# Side-chain swaps in a minibinder for a tetratricopeptide repeat protein

The target is a tetratricopeptide repeat protein from Desulfovibrionales.

Target sequence: MDMDKDVASAIVLERCNCYDSALEAAKKALIKDELPPDQIQATRDVVRSLGALYYKQNCLEKILECYHLLQDISPEDPEKKMDQPEIRVKLRSDLHDMFKALEDIPENEGKNQEQLLGEAVTMLVLNYSANQEIRNLILEKAEKVFSDHKKTVKESS

Starting binder sequence: SDEIQKLNEEMAAPLLEMFEAVKDGDKEKYYENKAKFFEKLEELKKVVASMPEEEKEEAMYEMEEAEKKNLELVAYLDEKLAQ

All structures and binding outcomes here are computed predictions, with no measured affinities behind them.

## Trial 1. Binder positions 16, 58 and 62

The starting binder, the first baseline, receives three swaps: leucine 16 to aspartate, glutamate 58 to aspartate and glutamate 62 to isoleucine. On helix 1, Leu16 rests against target Ala8, Ser9 and Val12. On helix 3, Glu58 forms a salt bridge with target Lys56, and Glu62 a backbone hydrogen bond with target Asn17.

Predicted binding is far weaker, and no reliable pose emerges. Burying a charge against a largely nonpolar patch is a plausible cause, though the swaps cannot be separated.

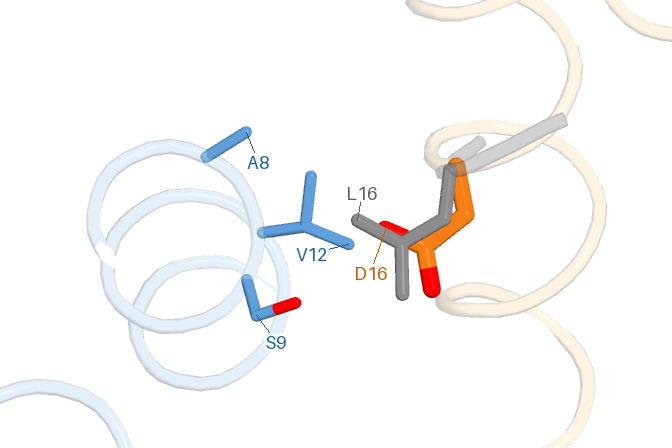
Leucine 16 to aspartate near target Ala8, Ser9 and Val12, with the old side chain gray, the new one orange and target residues blue. Here and below, any dashes link polar atoms that lie close in one sampled model; the discussion ignores those that don't recur across predictions.

## Trial 2. Binder positions 12, 58 and 77

The swaps are alanine 12 to lysine, glutamate 58 to alanine and leucine 77 to isoleucine. Ala12 sits against target Cys16, Glu58 pairs with target Lys56, and Leu77 grazes target Met1.

The variant ranks far worse, with its placement uncertain. Lysine may not fit the space alanine occupies, and alanine at 58 cannot form a salt bridge.

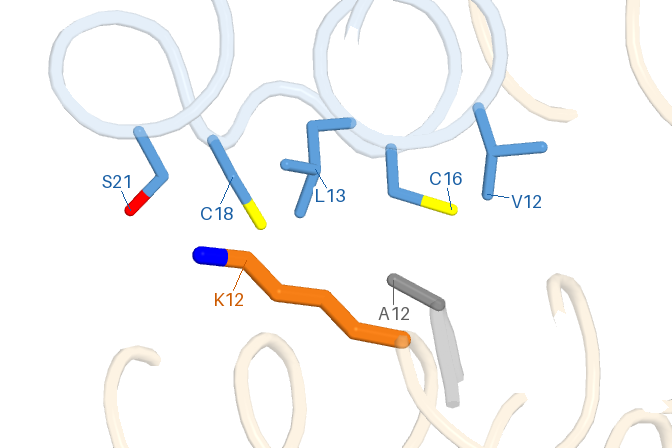
Alanine 12 to lysine, overlaid on the baseline pose near target Val12, Leu13, Cys16 and Cys18.

## Trial 3. Binder position 62

Glutamate 62 to aspartate shortens the residue that makes a backbone hydrogen bond with target Asn17.

This design is superior by the score and becomes the baseline. Asp62 keeps both the charge and the bond, so the contacts do not explain the gain.

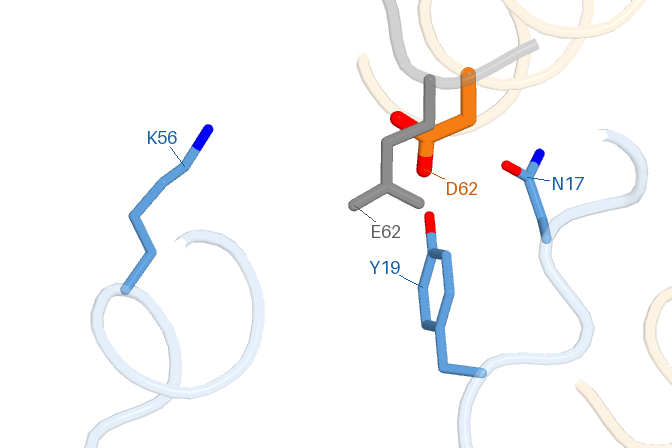
Glutamate 62 to aspartate near target Asn17, Tyr19 and Lys56.

## Trial 4. Binder positions 8, 9 and 70

This trial combines asparagine 8 to histidine, glutamate 9 to lysine and asparagine 70 to aspartate. Asn8 and Glu9 touch target Cys16 and Cys18, respectively. Asn70 lies against target Arg15 and hydrogen-bonds to its backbone.

The calculation disfavors the combination. His8 and Lys9 both reach target Asn17, Lys9 makes a backbone-to-backbone bond with Cys16, and binder Gln5 bonds to Asn17. However, Asp70 only brushes Arg15, and binder Leu16, Asp62 and Lys69 lose their links to target Ala8, Asn17 and Glu14, respectively. The gains on helix 1 apparently cannot offset these losses.

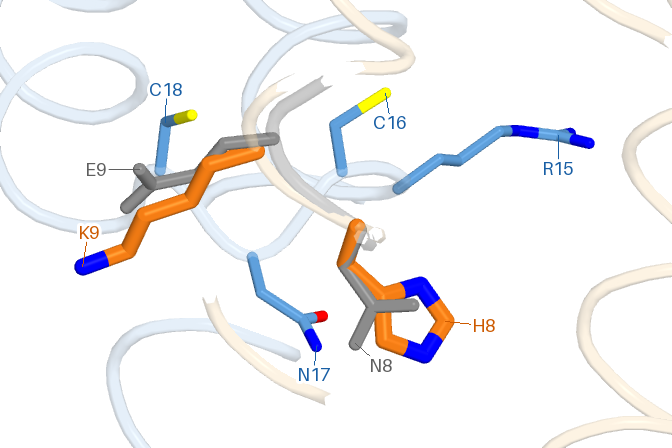
Asparagine 8 to histidine and glutamate 9 to lysine near target Cys16, Asn17 and Cys18, with the old binder overlaid on the new pose.

## Trial 5. Binder positions 15, 19 and 66

The swaps are leucine 15 to tyrosine, phenylalanine 19 to isoleucine and alanine 66 to leucine. Leu15 contacts target Val12, Phe19 covers target Met3, Ala8 and Val12, and Ala66 skims target Arg15 and Asn17.

Predicted binding is weaker. Tyr15 adds contact with target Cys16 and Leu66 meets Cys16 and Asn17, while Ile19 retains just a faint touch on Val12. Crowding near Cys16 or reduced nonpolar coverage could be responsible.

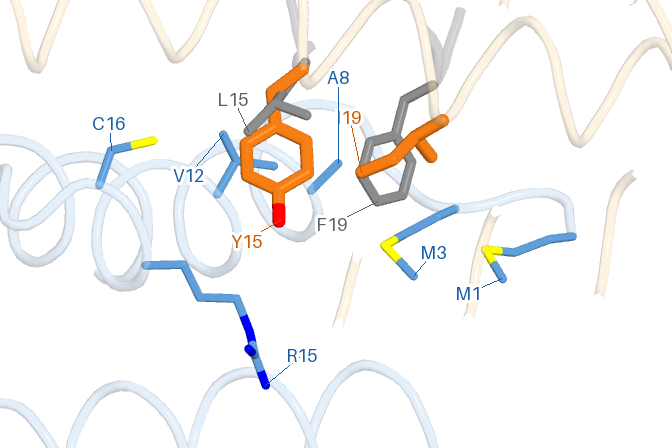
Leucine 15 to tyrosine and phenylalanine 19 to isoleucine near target Met3, Ala8, Val12 and Cys16.

## Trial 6. Binder positions 12, 16 and 73

Here the swaps are alanine 12 to glutamine, leucine 16 to serine and leucine 73 to glycine. Ala12 meets target Cys16, Leu16 covers target Ala8, Ser9 and Val12, and Leu73 leans on target Arg15.

The result is far inferior by the score and has no dependable pose. Removing both leucines probably strips nonpolar surface from the interface, and glycine may also loosen helix 3.

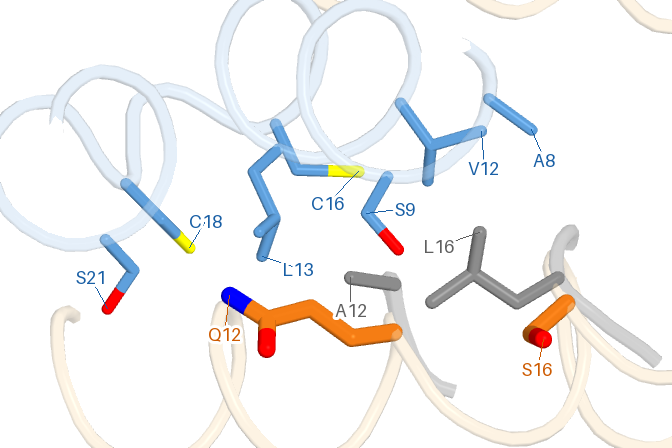
Alanine 12 to glutamine and leucine 16 to serine, overlaid on the baseline pose near target Ala8, Ser9, Val12 and Cys16.

## Trial 7. Binder positions 16, 62 and 72

Leucine 16 to phenylalanine accompanies aspartate 62 to glutamate and glutamate 72 to lysine. Leu16 occupies the target patch around Val12, Asp62 bonds with target Asn17, and Glu72 has no lasting target contact.

The design ranks far worse and cannot be placed with confidence. Restoring Glu62 undoes an earlier gain, but the starting binder docks with that residue, so suspicion falls more on the bulky ring at 16 or the charge reversal at 72.

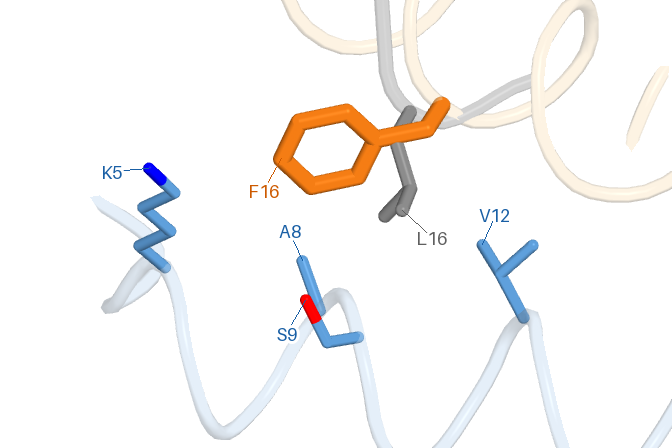
Leucine 16 to phenylalanine near target Lys5, Ala8, Ser9 and Val12.

## Trial 8. Binder position 57

Glutamate 57 to proline alters a helix 3 residue with no consistent target contact.

Predicted binding is essentially unchanged, and the baseline is retained. Pro57 likewise stays clear of the target. Proline often disrupts helices, but may be tolerated this near the start of one.

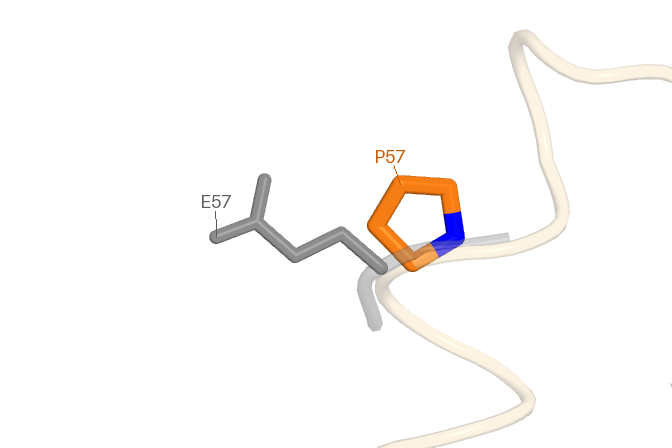
Glutamate 57 to proline, with no target residue close enough to draw.

## Trial 9. Binder positions 62, 66 and 72

The swaps are aspartate 62 to arginine, alanine 66 to arginine and glutamate 72 to aspartate. Asp62 bonds with target Asn17, Ala66 lightly touches target Arg15 and Asn17, and Glu72 makes no steady contact.

The calculation strongly disfavors this variant. Arg66 settles against Arg15 and Asn17 and hydrogen-bonds to the latter, but Arg62 disengages and binder Leu16 loses target Ala8. Added positive charge may be unwelcome near target Arg15 and Lys56.

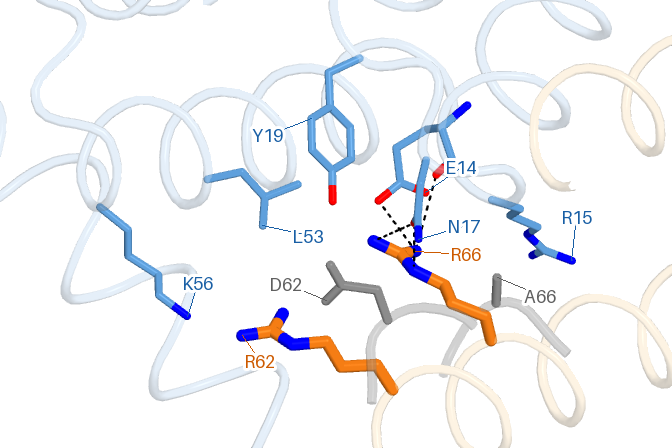
Aspartate 62 to arginine and alanine 66 to arginine near target Arg15, Asn17 and Lys56.

## Trial 10. Binder positions 16, 62 and 69

This trial joins leucine 16 to methionine, aspartate 62 to threonine and lysine 69 to glutamine. Leu16 and Asp62 engage the target's Val12 patch and Asn17, respectively. Lys69 forms a salt bridge with target Glu14, rests on Arg15 and makes a backbone hydrogen bond with it.

The variant ranks worse. Met16 keeps Ser9 and Val12 but loses Ala8, Thr62 scarcely reaches Asn17, and neutral Gln69 retains only the backbone bond. Each swap sheds an interaction, so the cost may be shared.

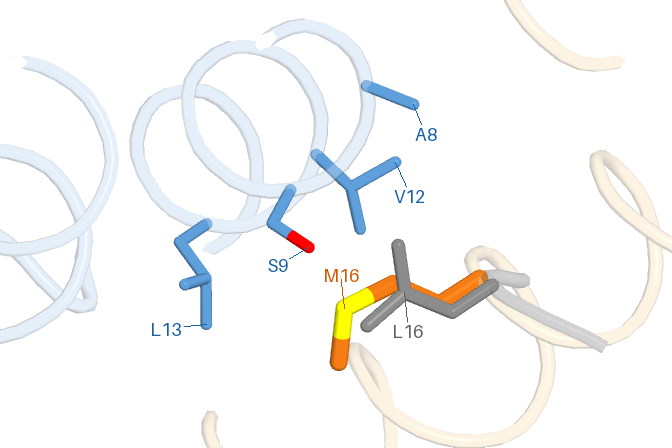
Leucine 16 to methionine near target Ala8, Ser9, Val12 and Leu13.

## Trial 11. Binder position 16

Leucine 16 to tyrosine replaces the side chain spanning target Ala8, Ser9 and Val12.

Predicted binding is weaker. Tyr16 contacts Ala8 alone, suggesting that a long, flat ring follows this surface less well than branched leucine.

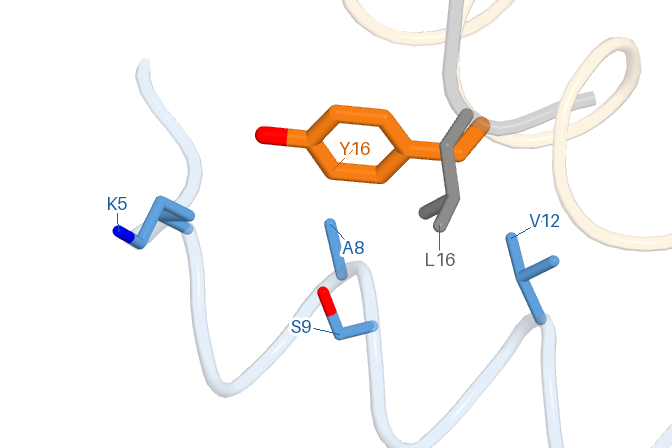
Leucine 16 to tyrosine near target Lys5, Ala8, Ser9 and Val12.

## Trial 12. Binder positions 8, 12 and 19

The swaps are asparagine 8 to aspartate, alanine 12 to proline and phenylalanine 19 to tyrosine. Asn8 and Ala12 both touch target Cys16, while Phe19 lies over target Met3, Ala8 and Val12.

By the score the design is far inferior, and its pose is unresolved. Proline in the middle of helix 1 may distort the binding face, although the added charge and hydroxyl could contribute.

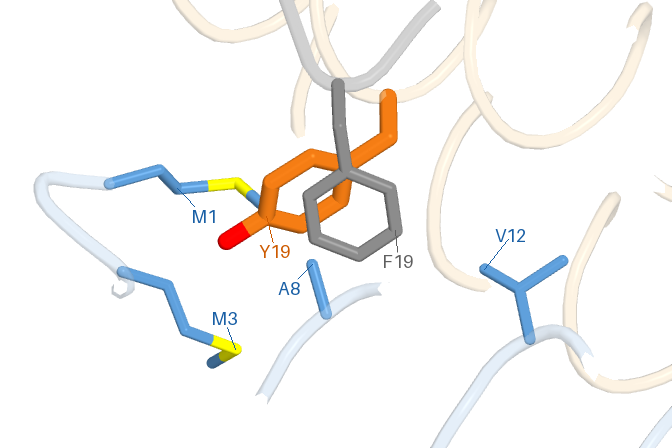
Phenylalanine 19 to tyrosine near target Met1, Met3, Ala8 and Val12.

## Trial 13. Binder position 15

Leucine 15 to phenylalanine enlarges a side chain that contacts target Val12.

The calculation heavily disfavors this swap. Phe15 still meets Val12, but binder Leu16 loses target Ala8 and binder Asp62 loses its bond with target Asn17. The ring may shift the binder, disturbing contacts on both helices.

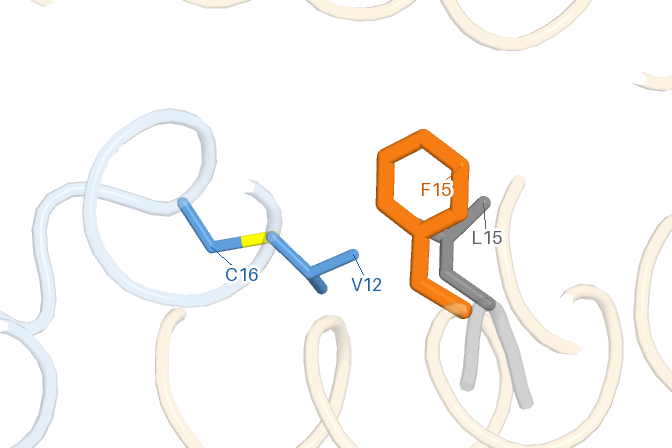
Leucine 15 to phenylalanine near target Val12 and Cys16.

## Trial 14. Binder positions 15, 16 and 69

Leucine 15 to lysine is combined with leucine 16 to phenylalanine and lysine 69 to tyrosine. Both leucines contact target Val12, and Lys69 engages target Glu14 and Arg15.

Predicted binding is much weaker, with no trustworthy pose. The variant probably disrupts the nonpolar packing while also giving up the charge needed for the Glu14 salt bridge.

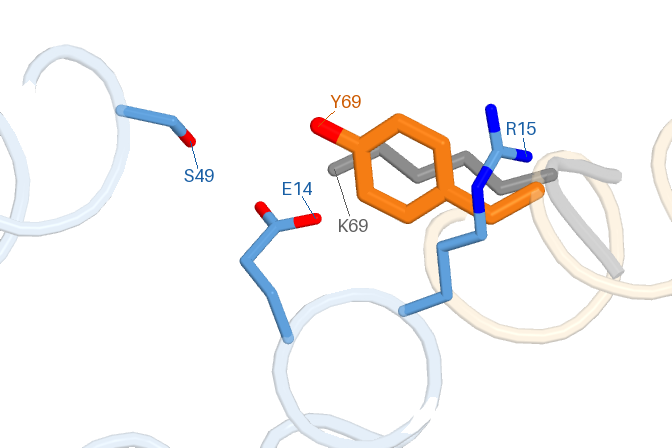
Lysine 69 to tyrosine, overlaid on the baseline pose near target Glu14, Arg15 and Ser49.

## Trial 15. Binder positions 51, 66 and 80

The swaps are methionine 51 to alanine, alanine 66 to glycine and lysine 80 to glutamate. Ala66 grazes target Arg15 and Asn17. Neither Met51, in a loop, nor Lys80 steadily touches the target in this baseline.

The design ranks far worse. Ala51 stays away from the target, Gly66 brushes only Arg15, and Glu80 gains target Met1. These small changes do not explain the drop, which may instead reflect a less stable binder fold.

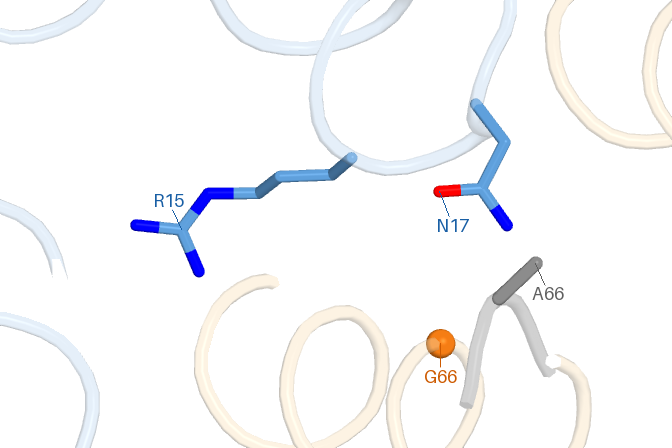
Alanine 66 to glycine near target Arg15 and Asn17.

## Trial 16. Binder positions 70, 76 and 81

The swaps are asparagine 70 to glutamine, tyrosine 76 to tryptophan and leucine 81 to methionine. Asn70 rests on target Arg15 and bonds to its backbone, whereas Tyr76 and Leu81 lack steady target contacts in this baseline.

The calculation favors the combination, and all three swaps enter the baseline. Gln70 preserves both Arg15 interactions, Trp76 reaches target Met1, and Met81 stays off the interface. The added packing and glutamine's greater helix preference may help, but neither is isolated.

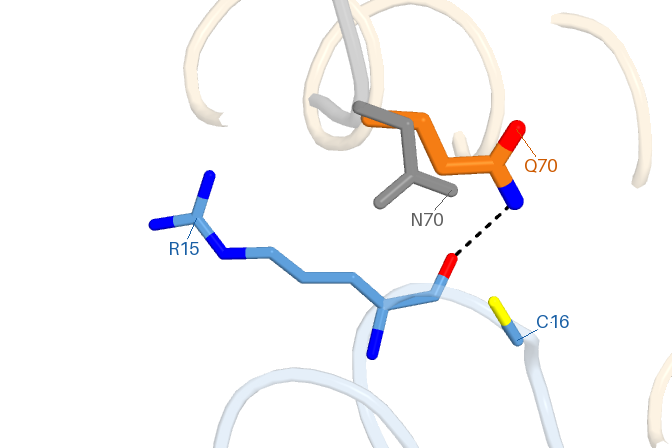
Asparagine 70 to glutamine near target Arg15 and Cys16.

## Trial 17. Binder positions 19, 22 and 76

This trial combines phenylalanine 19 to isoleucine, valine 22 to isoleucine and tryptophan 76 to tyrosine. All three residues now touch target Met1, and Phe19 also covers Met3, Ala8 and Val12.

Predicted binding is stronger, and the swaps are carried forward. All three new residues contact Met1, joined by binder Leu77 and Lys80, although Ile19 gives up the other partners of Phe19 and binder Leu16 loses target Ser9. Fuller enclosure of Met1 may outweigh these losses. Ile19 also appears in the disfavored trial 5, so its value may depend on its neighbors.

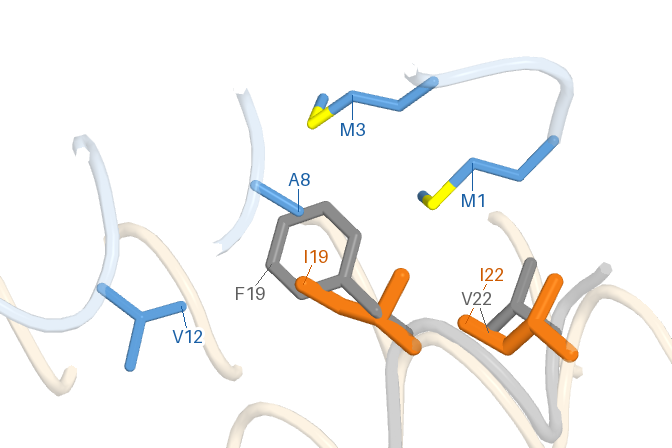
Phenylalanine 19 to isoleucine and valine 22 to isoleucine near target Met1, Met3, Ala8 and Val12.

## Final design and target preferences

The best design comes from trial 17 and ranks far better than the start, with a confidently predicted interface. It carries Ile19, Ile22, Asp62, Gln70 and Met81 as its only net changes.

Final binder sequence: SDEIQKLNEEMAAPLLEMIEAIKDGDKEKYYENKAKFFEKLEELKKVVASMPEEEKEEAMYDMEEAEKKQLELVAYLDEKMAQ

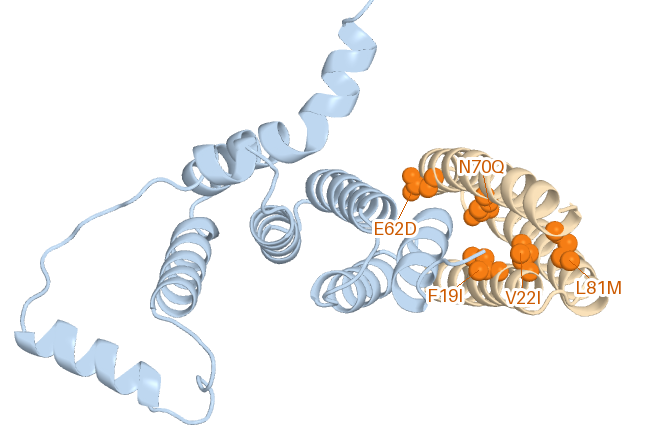
The final complex, with the target pale blue, the binder pale orange and side chains that differ from the start shown as orange spheres.

On binder helix 1, the predictions favor leucines at 15 and 16 against target Val12 and Ala8, and a small alanine at 12 beside target Cys16. Binder Asn8 and Glu9 border target Cys16 and Cys18. Target Met1 appears to suit a largely nonpolar surround from binder Ile19, Ile22, Tyr76, Leu77 and Lys80, with binder Lys23 bonding to the backbone of target Met3.

On helix 3, they favor aspartate at 62 near target Asn17, alanine at 66, and lysine at 69 to pair with target Glu14. Target Arg15 takes an amide at 70 to bond to its backbone and leucine at 73 for packing.

The clearest computed penalties, from single swaps, are for phenylalanine at 15 and tyrosine at 16. Combined swaps also argue, less directly, against polar residues at these positions, larger residues or proline at 12, arginine at 62 and 66, and glycine at 66 or 73.